# Reshaping a nanobody against a Micromonosporaceae nucleoid-associated protein

The target is a nucleoid-associated protein from Micromonosporaceae.

Target sequence: MSEPQQPTVEDLVAAGKAFEQQMRTAQAQLGNALVTGRSADGTVVVLASGLGQVKAVQVNPVVFDNRDAAALQDAIMQSIRAAGANAAALAREKMGPIEINLH

Starting nanobody, numbered sequentially along its chain: QVQLQESGGGLVQPGGSLRLSCAASGDTFSIYFMGWYRQAPGHQRELVAVKEDKTLTFYTESVKGRFTISRDNARKMVYLQMNSLKPEDTAVYYCNAYFSSGGTVAILEPPYWGQGTQVTVSS

Co-folded model of the target and the binder:
Amino acid sequence: MSEPQQPTVEDLVAAGKAFEQQMRTAQAQLGNALVTGRSADGTVVVLASGLGQVKAVQVNPVVFDNRDAAALQDAIMQSIRAAGANAAALAREKMGPIEINLH
Amino acid sequence: QVQLQESGGGLVQPGGSLRLSCAASGDTFSIYFMGWYRQAPGHQRELVAVKEDKTLTFYTESVKGRFTISRDNARKMVYLQMNSLKPEDTAVYYCNAYFSSGGTVAILEPPYWGQGTQVTVSS
């Protein structure tokens, strides 16, 4: 039946600093992570960081066989959206439930 | 846990070539990207090149056309062929591997276990 004592002002300040450091660490980890986003037809791939910074785009030359600019535009948008979604999912994994323990 | 071991560094004159090798061992089945970073004295470590298993390849702008990354998935090896070397390429080169997670293709820069391999370009 062990319960923490009521927190002091110093305890709350320390918890806030620990939370801030946790956020900085998560952002650094996300910045160093890599995710991909692929179009549904696989012709366009975007490489991005875990923070969503685009690093590279690769386009399969086969997209030019049909001279279909609209299809290429759709593939580009799909790949960017997929990379953003994967970066967001990674961020949720790294920033999941935050527990603050006052001791 | 994965261990990465670099080799192939050395001293070379400007315009010369080197080929770096990196062997991965341990629990390697979830490795998705392999790549190379470098760090010169007084600078932050920078990504040089990264390669997905099959198609996606990224190079930093300063090495495009001079460096080529390749992988041998059967041997869990990644290579960096460095041609037309310049003094600005002088650095310790580190091998990295990025792992897939259950929900994401790659999550984090992998833990670094090797010591790097020194490349020095000097006349």

All structures and binding outcomes here are computational predictions, and none has been measured.

## The CDR loops across the target surface

Q: What happens when the binder receives both Leu56→Ile in CDR2 and Val105→Phe in CDR3?

A: Predicted binding stays about the same. Ile56 keeps leucine's contacts with target Leu47 and Gln58 and adds target Val45. Where Val105 only grazes target Thr36, the larger Phe105 rests against target Asn86. The extra packing brings no net gain for the pair, so the starting sequence remains the working design, the one on which the next round builds.

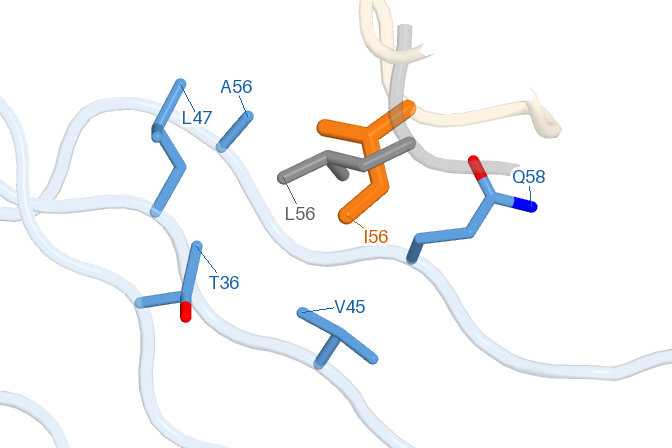
Leu56→Ile, with the old side chain in gray, the new one in orange, and target Thr36, Val45, Leu47, Ala56 and Gln58 in blue. These views use one predicted model apiece and draw its polar contacts as dashes; the discussion ignores those that don't recur across predictions.

Q: How does the binder respond to Thr57→Tyr in CDR2?

A: The complex is predicted to be about as stable as before. Threonine and tyrosine both merely brush target Gln58, so the aromatic ring finds no new partner, while binder Leu56 loses its contact with target Leu47. Thr57 stays.

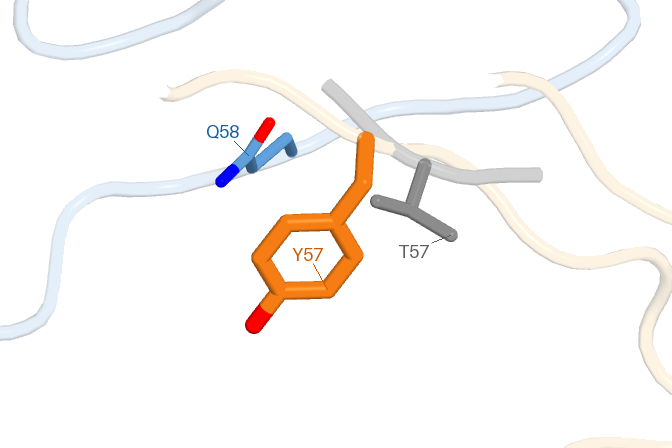
Thr57→Tyr, shown with target Gln58.

Q: What does Thr104→Ala do in the binder's CDR3?

A: It leaves predicted binding essentially unchanged. Thr104 lies against Leu90 on a target helix, whereas the shorter alanine makes no lasting contact. That suggests the threonine's contact contributes little. The substitution is not carried forward.

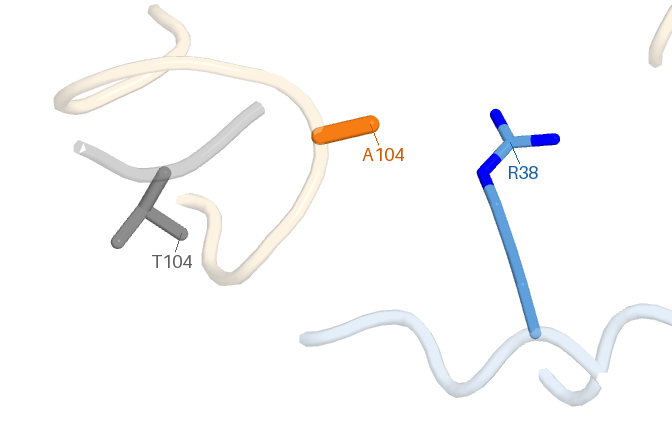
Thr104→Ala, with the old binder overlaid on the new pose and target Arg38 drawn.

Q: And Ala106→Met, further along the same binder loop?

A: The variant is predicted to bind about as tightly as the working design. Ala106 skims target Leu34 and Val35. The long, flexible methionine also reaches target Thr36, Asn86 and Ala89, but all of these contacts are glancing, which probably buries too little surface to help. Alanine remains.

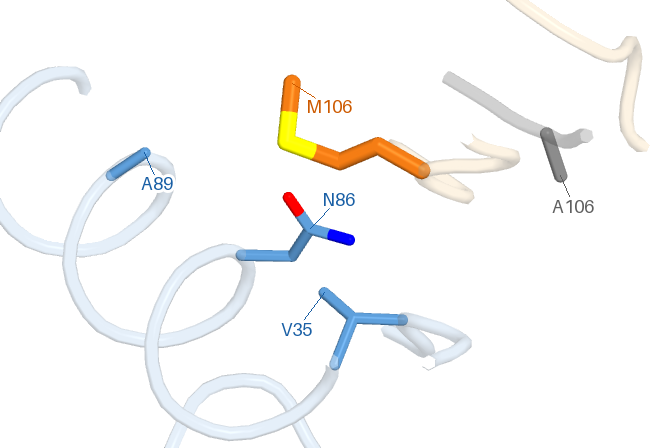
Ala106→Met, with the old binder superimposed on the new pose beside target Val35, Asn86 and Ala89.

Q: What is the effect of Tyr32→Lys in the binder's CDR1?

A: No appreciable change in binding is predicted. Tyr32 hydrogen-bonds to target Arg38, while lysine, positively charged like arginine, finds no regular partner. Elsewhere, binder Leu56 picks up target Val45. Either the hydrogen bond is worth little or the new packing offsets its loss. Tyr32 is retained.

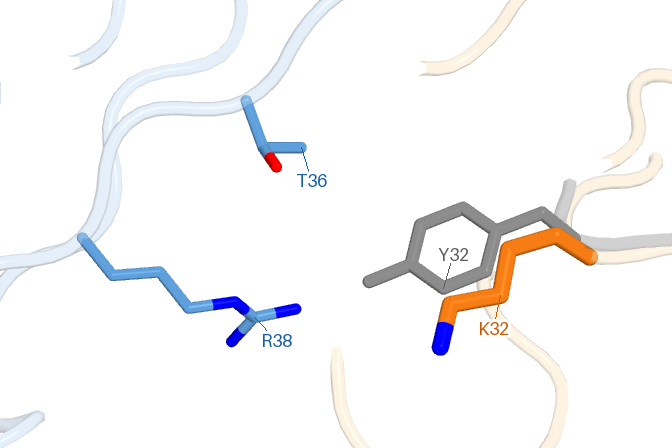
Tyr32→Lys, shown with target Thr36 and Arg38.

Q: How does the binder fare with Phe58→Gln in CDR2?

A: This substitution is predicted to destabilize the complex. The Phe58 ring covers target Leu47, Lys55 and Ala56, strand residues that offer nonpolar surface, including lysine's hydrocarbon stem. A polar amide probably suits that patch poorly, but the variant cannot be placed reliably on the target, so its contacts are unknown. The working design keeps Phe58.

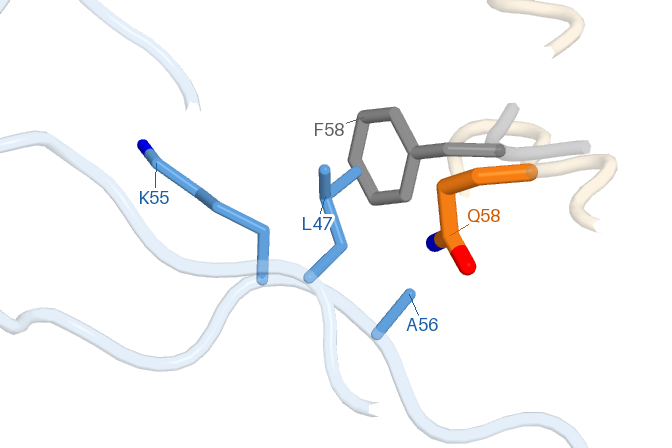
Phe58→Gln, shown with target Leu47, Lys55 and Ala56.

## CDR3 and the target's Asn32 to Thr36 segment

Q: What comes of making Leu108→Phe and Pro111→Gly together in the binder's CDR3?

A: The pair is predicted to strengthen binding, and both substitutions enter the working design. Leu108 only brushes target Ala33, but Phe108 settles against target Leu34 and forms a backbone-to-backbone hydrogen bond with it. Binder position 111 has no persistent target contact as either proline or glycine. Meanwhile, binder Pro110 comes to rest on target Asn32, and binder Tyr32 loses its hydrogen bond to target Arg38.

The ring may seat the loop along the target strand, with glycine perhaps allowing the backbone to adjust. This round alone cannot separate their contributions.

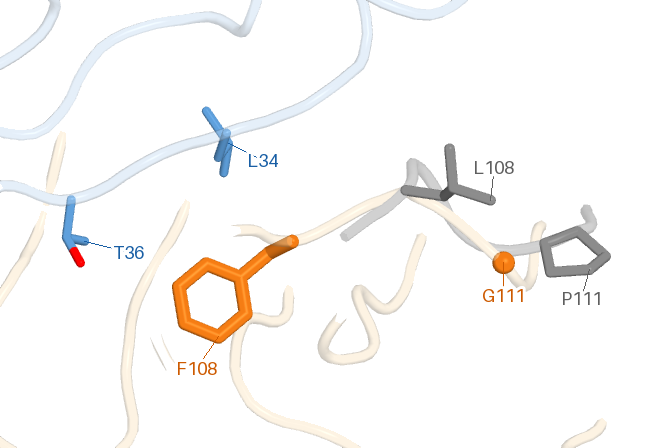
Leu108→Phe and Pro111→Gly, with the old binder overlaid on the new pose and target Leu34 and Thr36 drawn.

Q: In this version of CDR3, what does Ala106→Glu do?

A: Predicted affinity holds level. Binder Ala106 now shares a backbone hydrogen bond with target Thr36. Glutamate preserves it and also hydrogen-bonds to target Asn86. The added bond may only repay the cost of drawing a charged group out of water, and the substitution is not adopted.

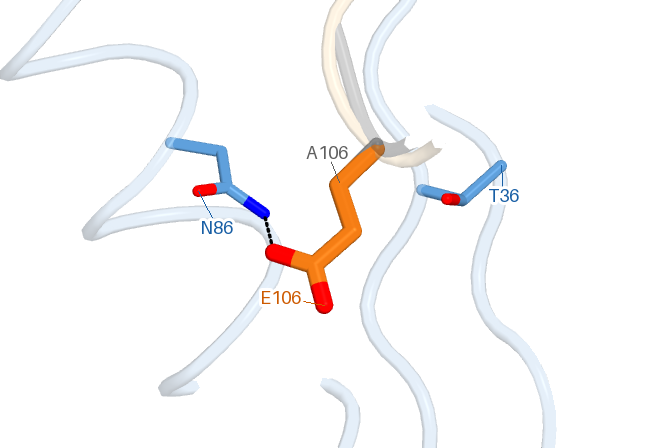
Ala106→Glu, shown with target Thr36 and Asn86.

Q: What about Tyr98→Arg, near the start of the binder's CDR3?

A: The arginine variant is predicted to bind more weakly. Both residues lie against target Leu34, and arginine adds a hydrogen bond to the backbone of target Asn32, so the contacts alone do not explain the loss. A flat aromatic ring may simply cover leucine better than a flexible, charged chain does. Tyr98 stays.

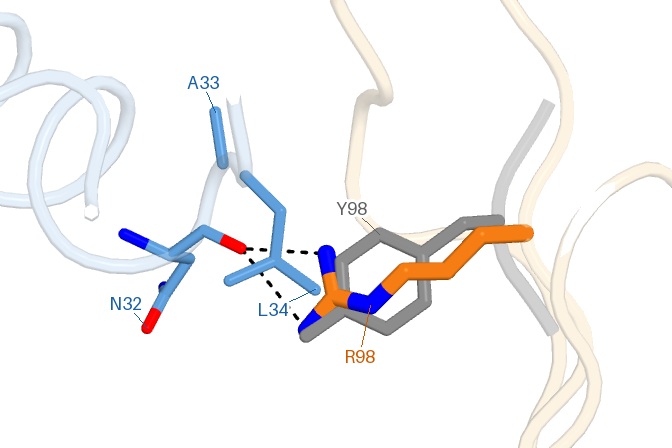
Tyr98→Arg, shown with target Asn32, Ala33 and Leu34.

Q: How does Phe108→Val in the binder affect the complex?

A: It is predicted to destabilize the complex, so Phe108 is kept. Valine loses both the packing and the backbone hydrogen bond at target Leu34, and only grazes target Asn32. The binder shifts: its Ala106 loses the backbone bond to target Thr36, and its Ile107 leaves target Val35 and Asn86. Binder Tyr32 regains its hydrogen bond to target Arg38, which does not make up the difference. A short, branched side chain seems unable to hold the loop against the strand.

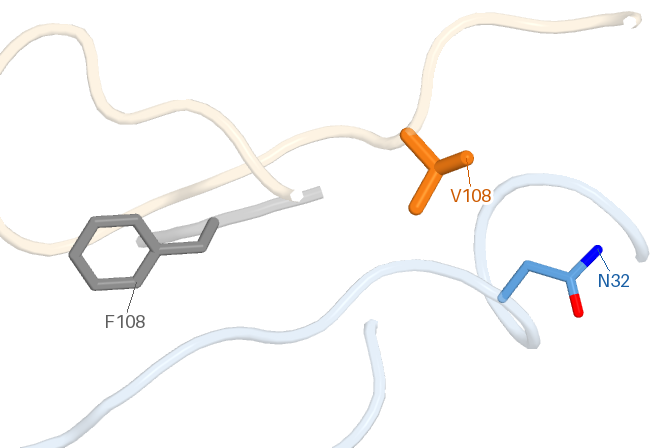
Phe108→Val, with the old binder superimposed on the new pose and target Asn32 drawn.

Q: What if Phe108→Leu restores the binder's original residue while Gly111 stays?

A: The reversal is predicted to weaken binding. Leucine sits against target Asn32 and Ala33, giving up phenylalanine's packing and backbone bond at target Leu34, and binder Ile107 loses target Val35. Because Gly111 is unchanged, this round isolates a contribution from Phe108, which remains in the working design. Valine and leucine are both hydrophobic, so the ring's size or shape probably matters.

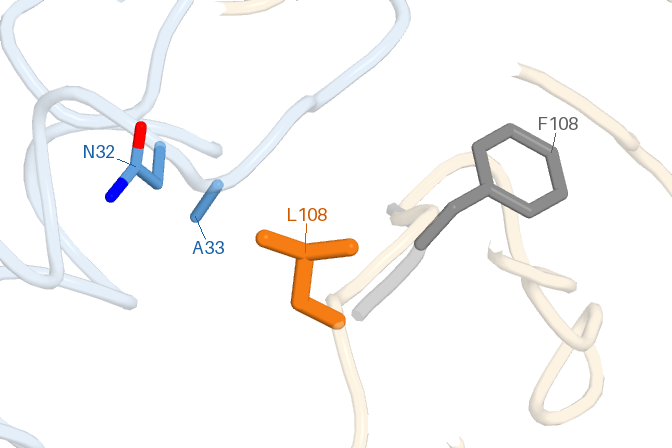
Phe108→Leu, with the old binder overlaid on the new pose beside target Asn32 and Ala33.

## CDR2 and CDR3 on the target's strands

Q: Back in the binder's CDR2, how does Phe58→Ile compare?

A: Binding is predicted to be much the same. Phe58 now contacts target Lys55 and Ala56, while isoleucine contacts target Leu47 and Ala56. Set beside the glutamine result, this suggests that another nonpolar side chain can serve the patch in the present design. With no gain, Phe58 stays.

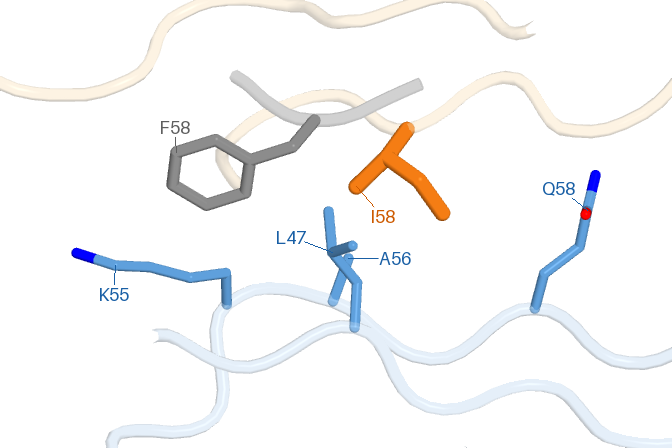
Phe58→Ile, shown with target Leu47, Lys55, Ala56 and Gln58.

Q: What follows from Val105→Pro in the binder's CDR3?

A: The proline variant is predicted to bind more tightly and becomes the working design. Valine and proline each make only light contact with target Thr36, so direct packing does not explain the gain. Binder Phe108, however, now also lies against target Thr36. Proline restricts backbone rotation and may bias the loop toward its bound shape.

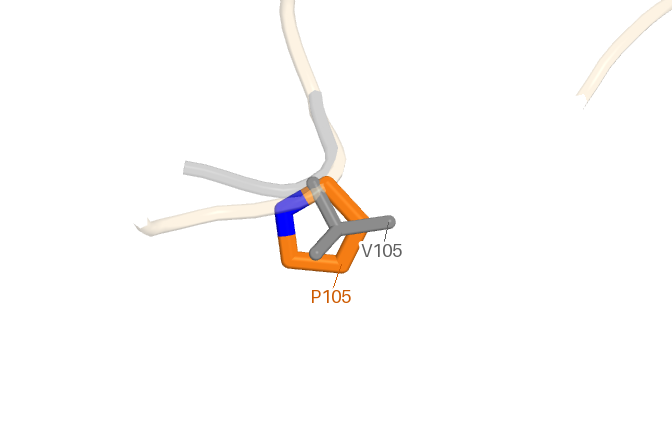
Val105→Pro, with no target residue near enough to be drawn.

Q: Next to that proline, what does Ala106→Asp do?

A: It is predicted to weaken binding. Like alanine, aspartate shares a backbone hydrogen bond with target Thr36. It adds packing and further hydrogen bonding there, plus a salt bridge to target Arg38.

Other contacts rearrange, however. The binder's framework Leu47 gains target Lys55, and binder Phe58 gains target Val45 and Leu47. In exchange, binder Phe33 loses target Leu34 and Leu47, and binder Val50 loses target Leu34. That lost nonpolar cover may outweigh the gains. Since methionine and glutamate are tolerated in earlier designs, size or charge alone is an unlikely cause. Ala106 is retained.

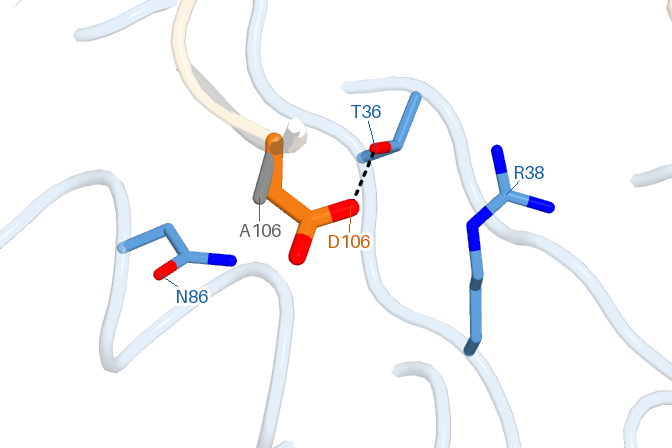
Ala106→Asp, shown with target Thr36, Arg38 and Asn86.

## The CDR2 side of the interface

Q: How does the binder respond to Glu52→Asp in CDR2?

A: The substitution is predicted to stabilize the complex and joins the working design. Glu52 forms a salt bridge with target Arg38, whereas aspartate, a carbon shorter, has no consistent target contact. Binder Leu47 gains a contact with target Lys55, and binder Phe108 loses its contact with target Thr36.

These changes do not clearly explain the gain. Exposed salt bridges are often worth little, and releasing this one may let the binder settle more comfortably.

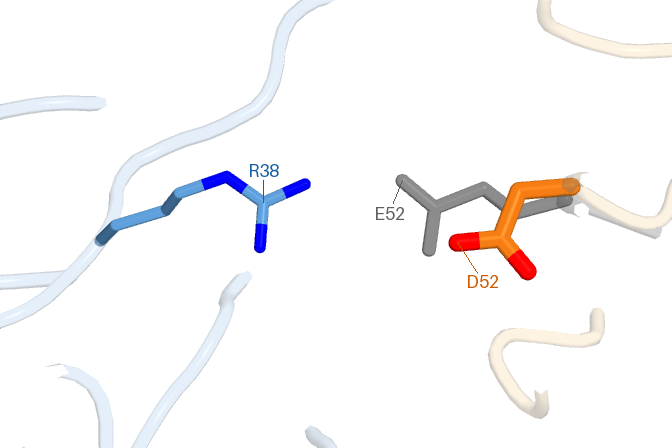
Glu52→Asp, shown with target Arg38.

Q: What happens with Leu56→Phe in the binder's CDR2 and Pro110→Leu in its CDR3?

A: Together they are predicted to weaken binding, and neither is kept. Phe56 retains leucine's contacts with target Leu47 and Gln58 and adds target Val45 and Ala56. Leu110 rests on target Asn32, as proline does, but binder Leu47 loses target Lys55. The bulkier ring could displace the framework, or removing proline could loosen CDR3. Neither substitution can be blamed individually.

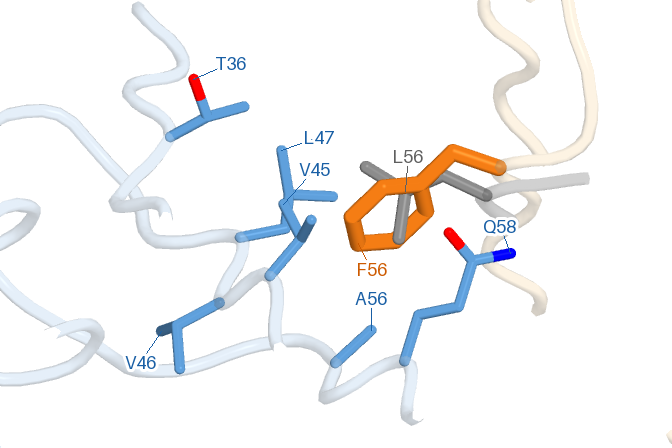
Leu56→Phe, shown with target Thr36, Val45, Val46, Leu47, Ala56 and Gln58.

Q: How does Phe58→Ile fare in a binder that carries Pro105 and Asp52?

A: This time the variant is predicted to bind more weakly. Phe58 lies against target Lys55, and isoleucine contacts both that residue and target Leu47, yet the binder's own Leu47 loses target Lys55. The working design lacks that framework contact in the earlier isoleucine round, which may explain why the same substitution is neutral there and costly here. Phe58 stays.

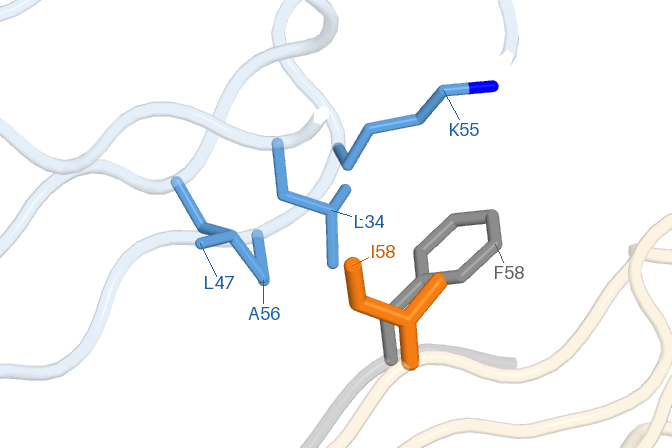
Phe58→Ile, shown with target Leu34, Leu47, Lys55 and Ala56.

Q: What is the effect of Thr55→Asp in the binder's CDR2?

A: The predicted stability of the complex hardly moves. Both residues hydrogen-bond to target Gln58 through the backbone, but threonine's additional hydrogen bond to it disappears. That extra bond appears dispensable. The working design keeps Thr55.

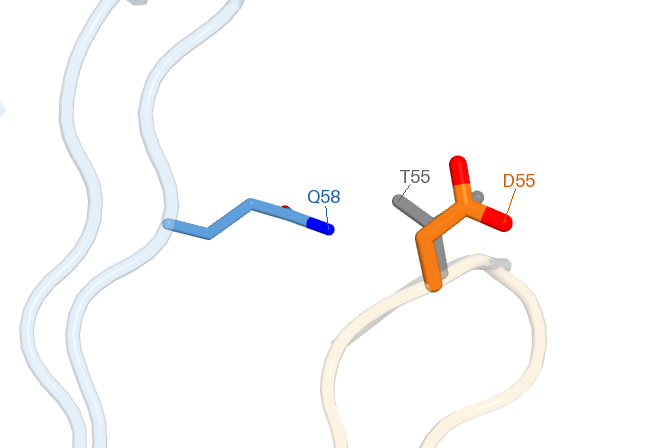
Thr55→Asp, shown with target Gln58.

## The interface as a whole

The best design carries Glu52→Asp, Val105→Pro, Leu108→Phe and Pro111→Gly. It is predicted to bind far more tightly than the starting nanobody, although confidence in its modelled interface is only moderate.

Final sequence: QVQLQESGGGLVQPGGSLRLSCAASGDTFSIYFMGWYRQAPGHQRELVAVKDDKTLTFYTESVKGRFTISRDNARKMVYLQMNSLKPEDTAVYYCNAYFSSGGTPAIFEPGYWGQGTQVTVSS

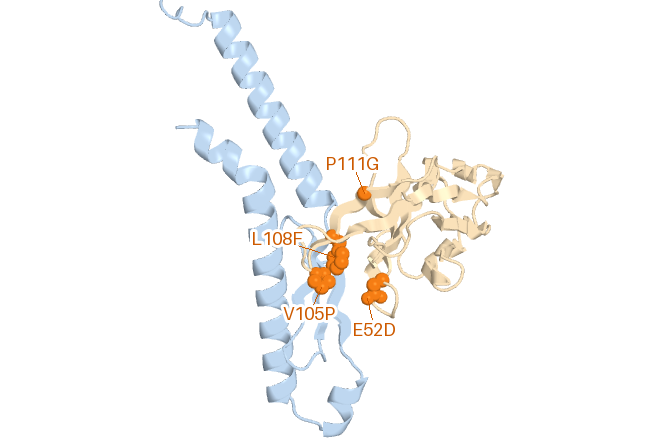
The whole final complex, with the target in pale blue, the binder in pale orange, and side chains that differ from the start as orange spheres.

The predictions favor a binder that covers target Leu34 with nonpolar surface and runs its CDR3 backbone along that strand. Binder Phe33, Val50, Tyr98 and Phe108 gather around this leucine, and the aromatic residues at 98 and 108 outperform the replacements tried. Binder Ala106 and Phe108 make backbone hydrogen bonds to target Thr36 and Leu34, respectively, and proline is favored at binder position 105, possibly for loop shape. Binder Pro110 rests on target Asn32. Though never varied, the binder's hydrophobic Ile107 meets target Val35, Asn86 and Leu90, and its acidic Glu109 pairs with target Lys94.

On the CDR2 side, the predictions favor phenylalanine at binder position 58, sharing target Lys55 with framework Leu47, and aspartate over glutamate at position 52. Binder Leu56 suffices against target Leu47 and Gln58, while binder position 55 accepts threonine or aspartate.

The predictions disfavor glutamine at binder position 58, arginine at 98, aspartate at 106 and smaller aliphatic side chains at 108. They give little reason to pursue polar bonds to target Arg38, or any added contact that comes at the expense of the packing around target Leu34.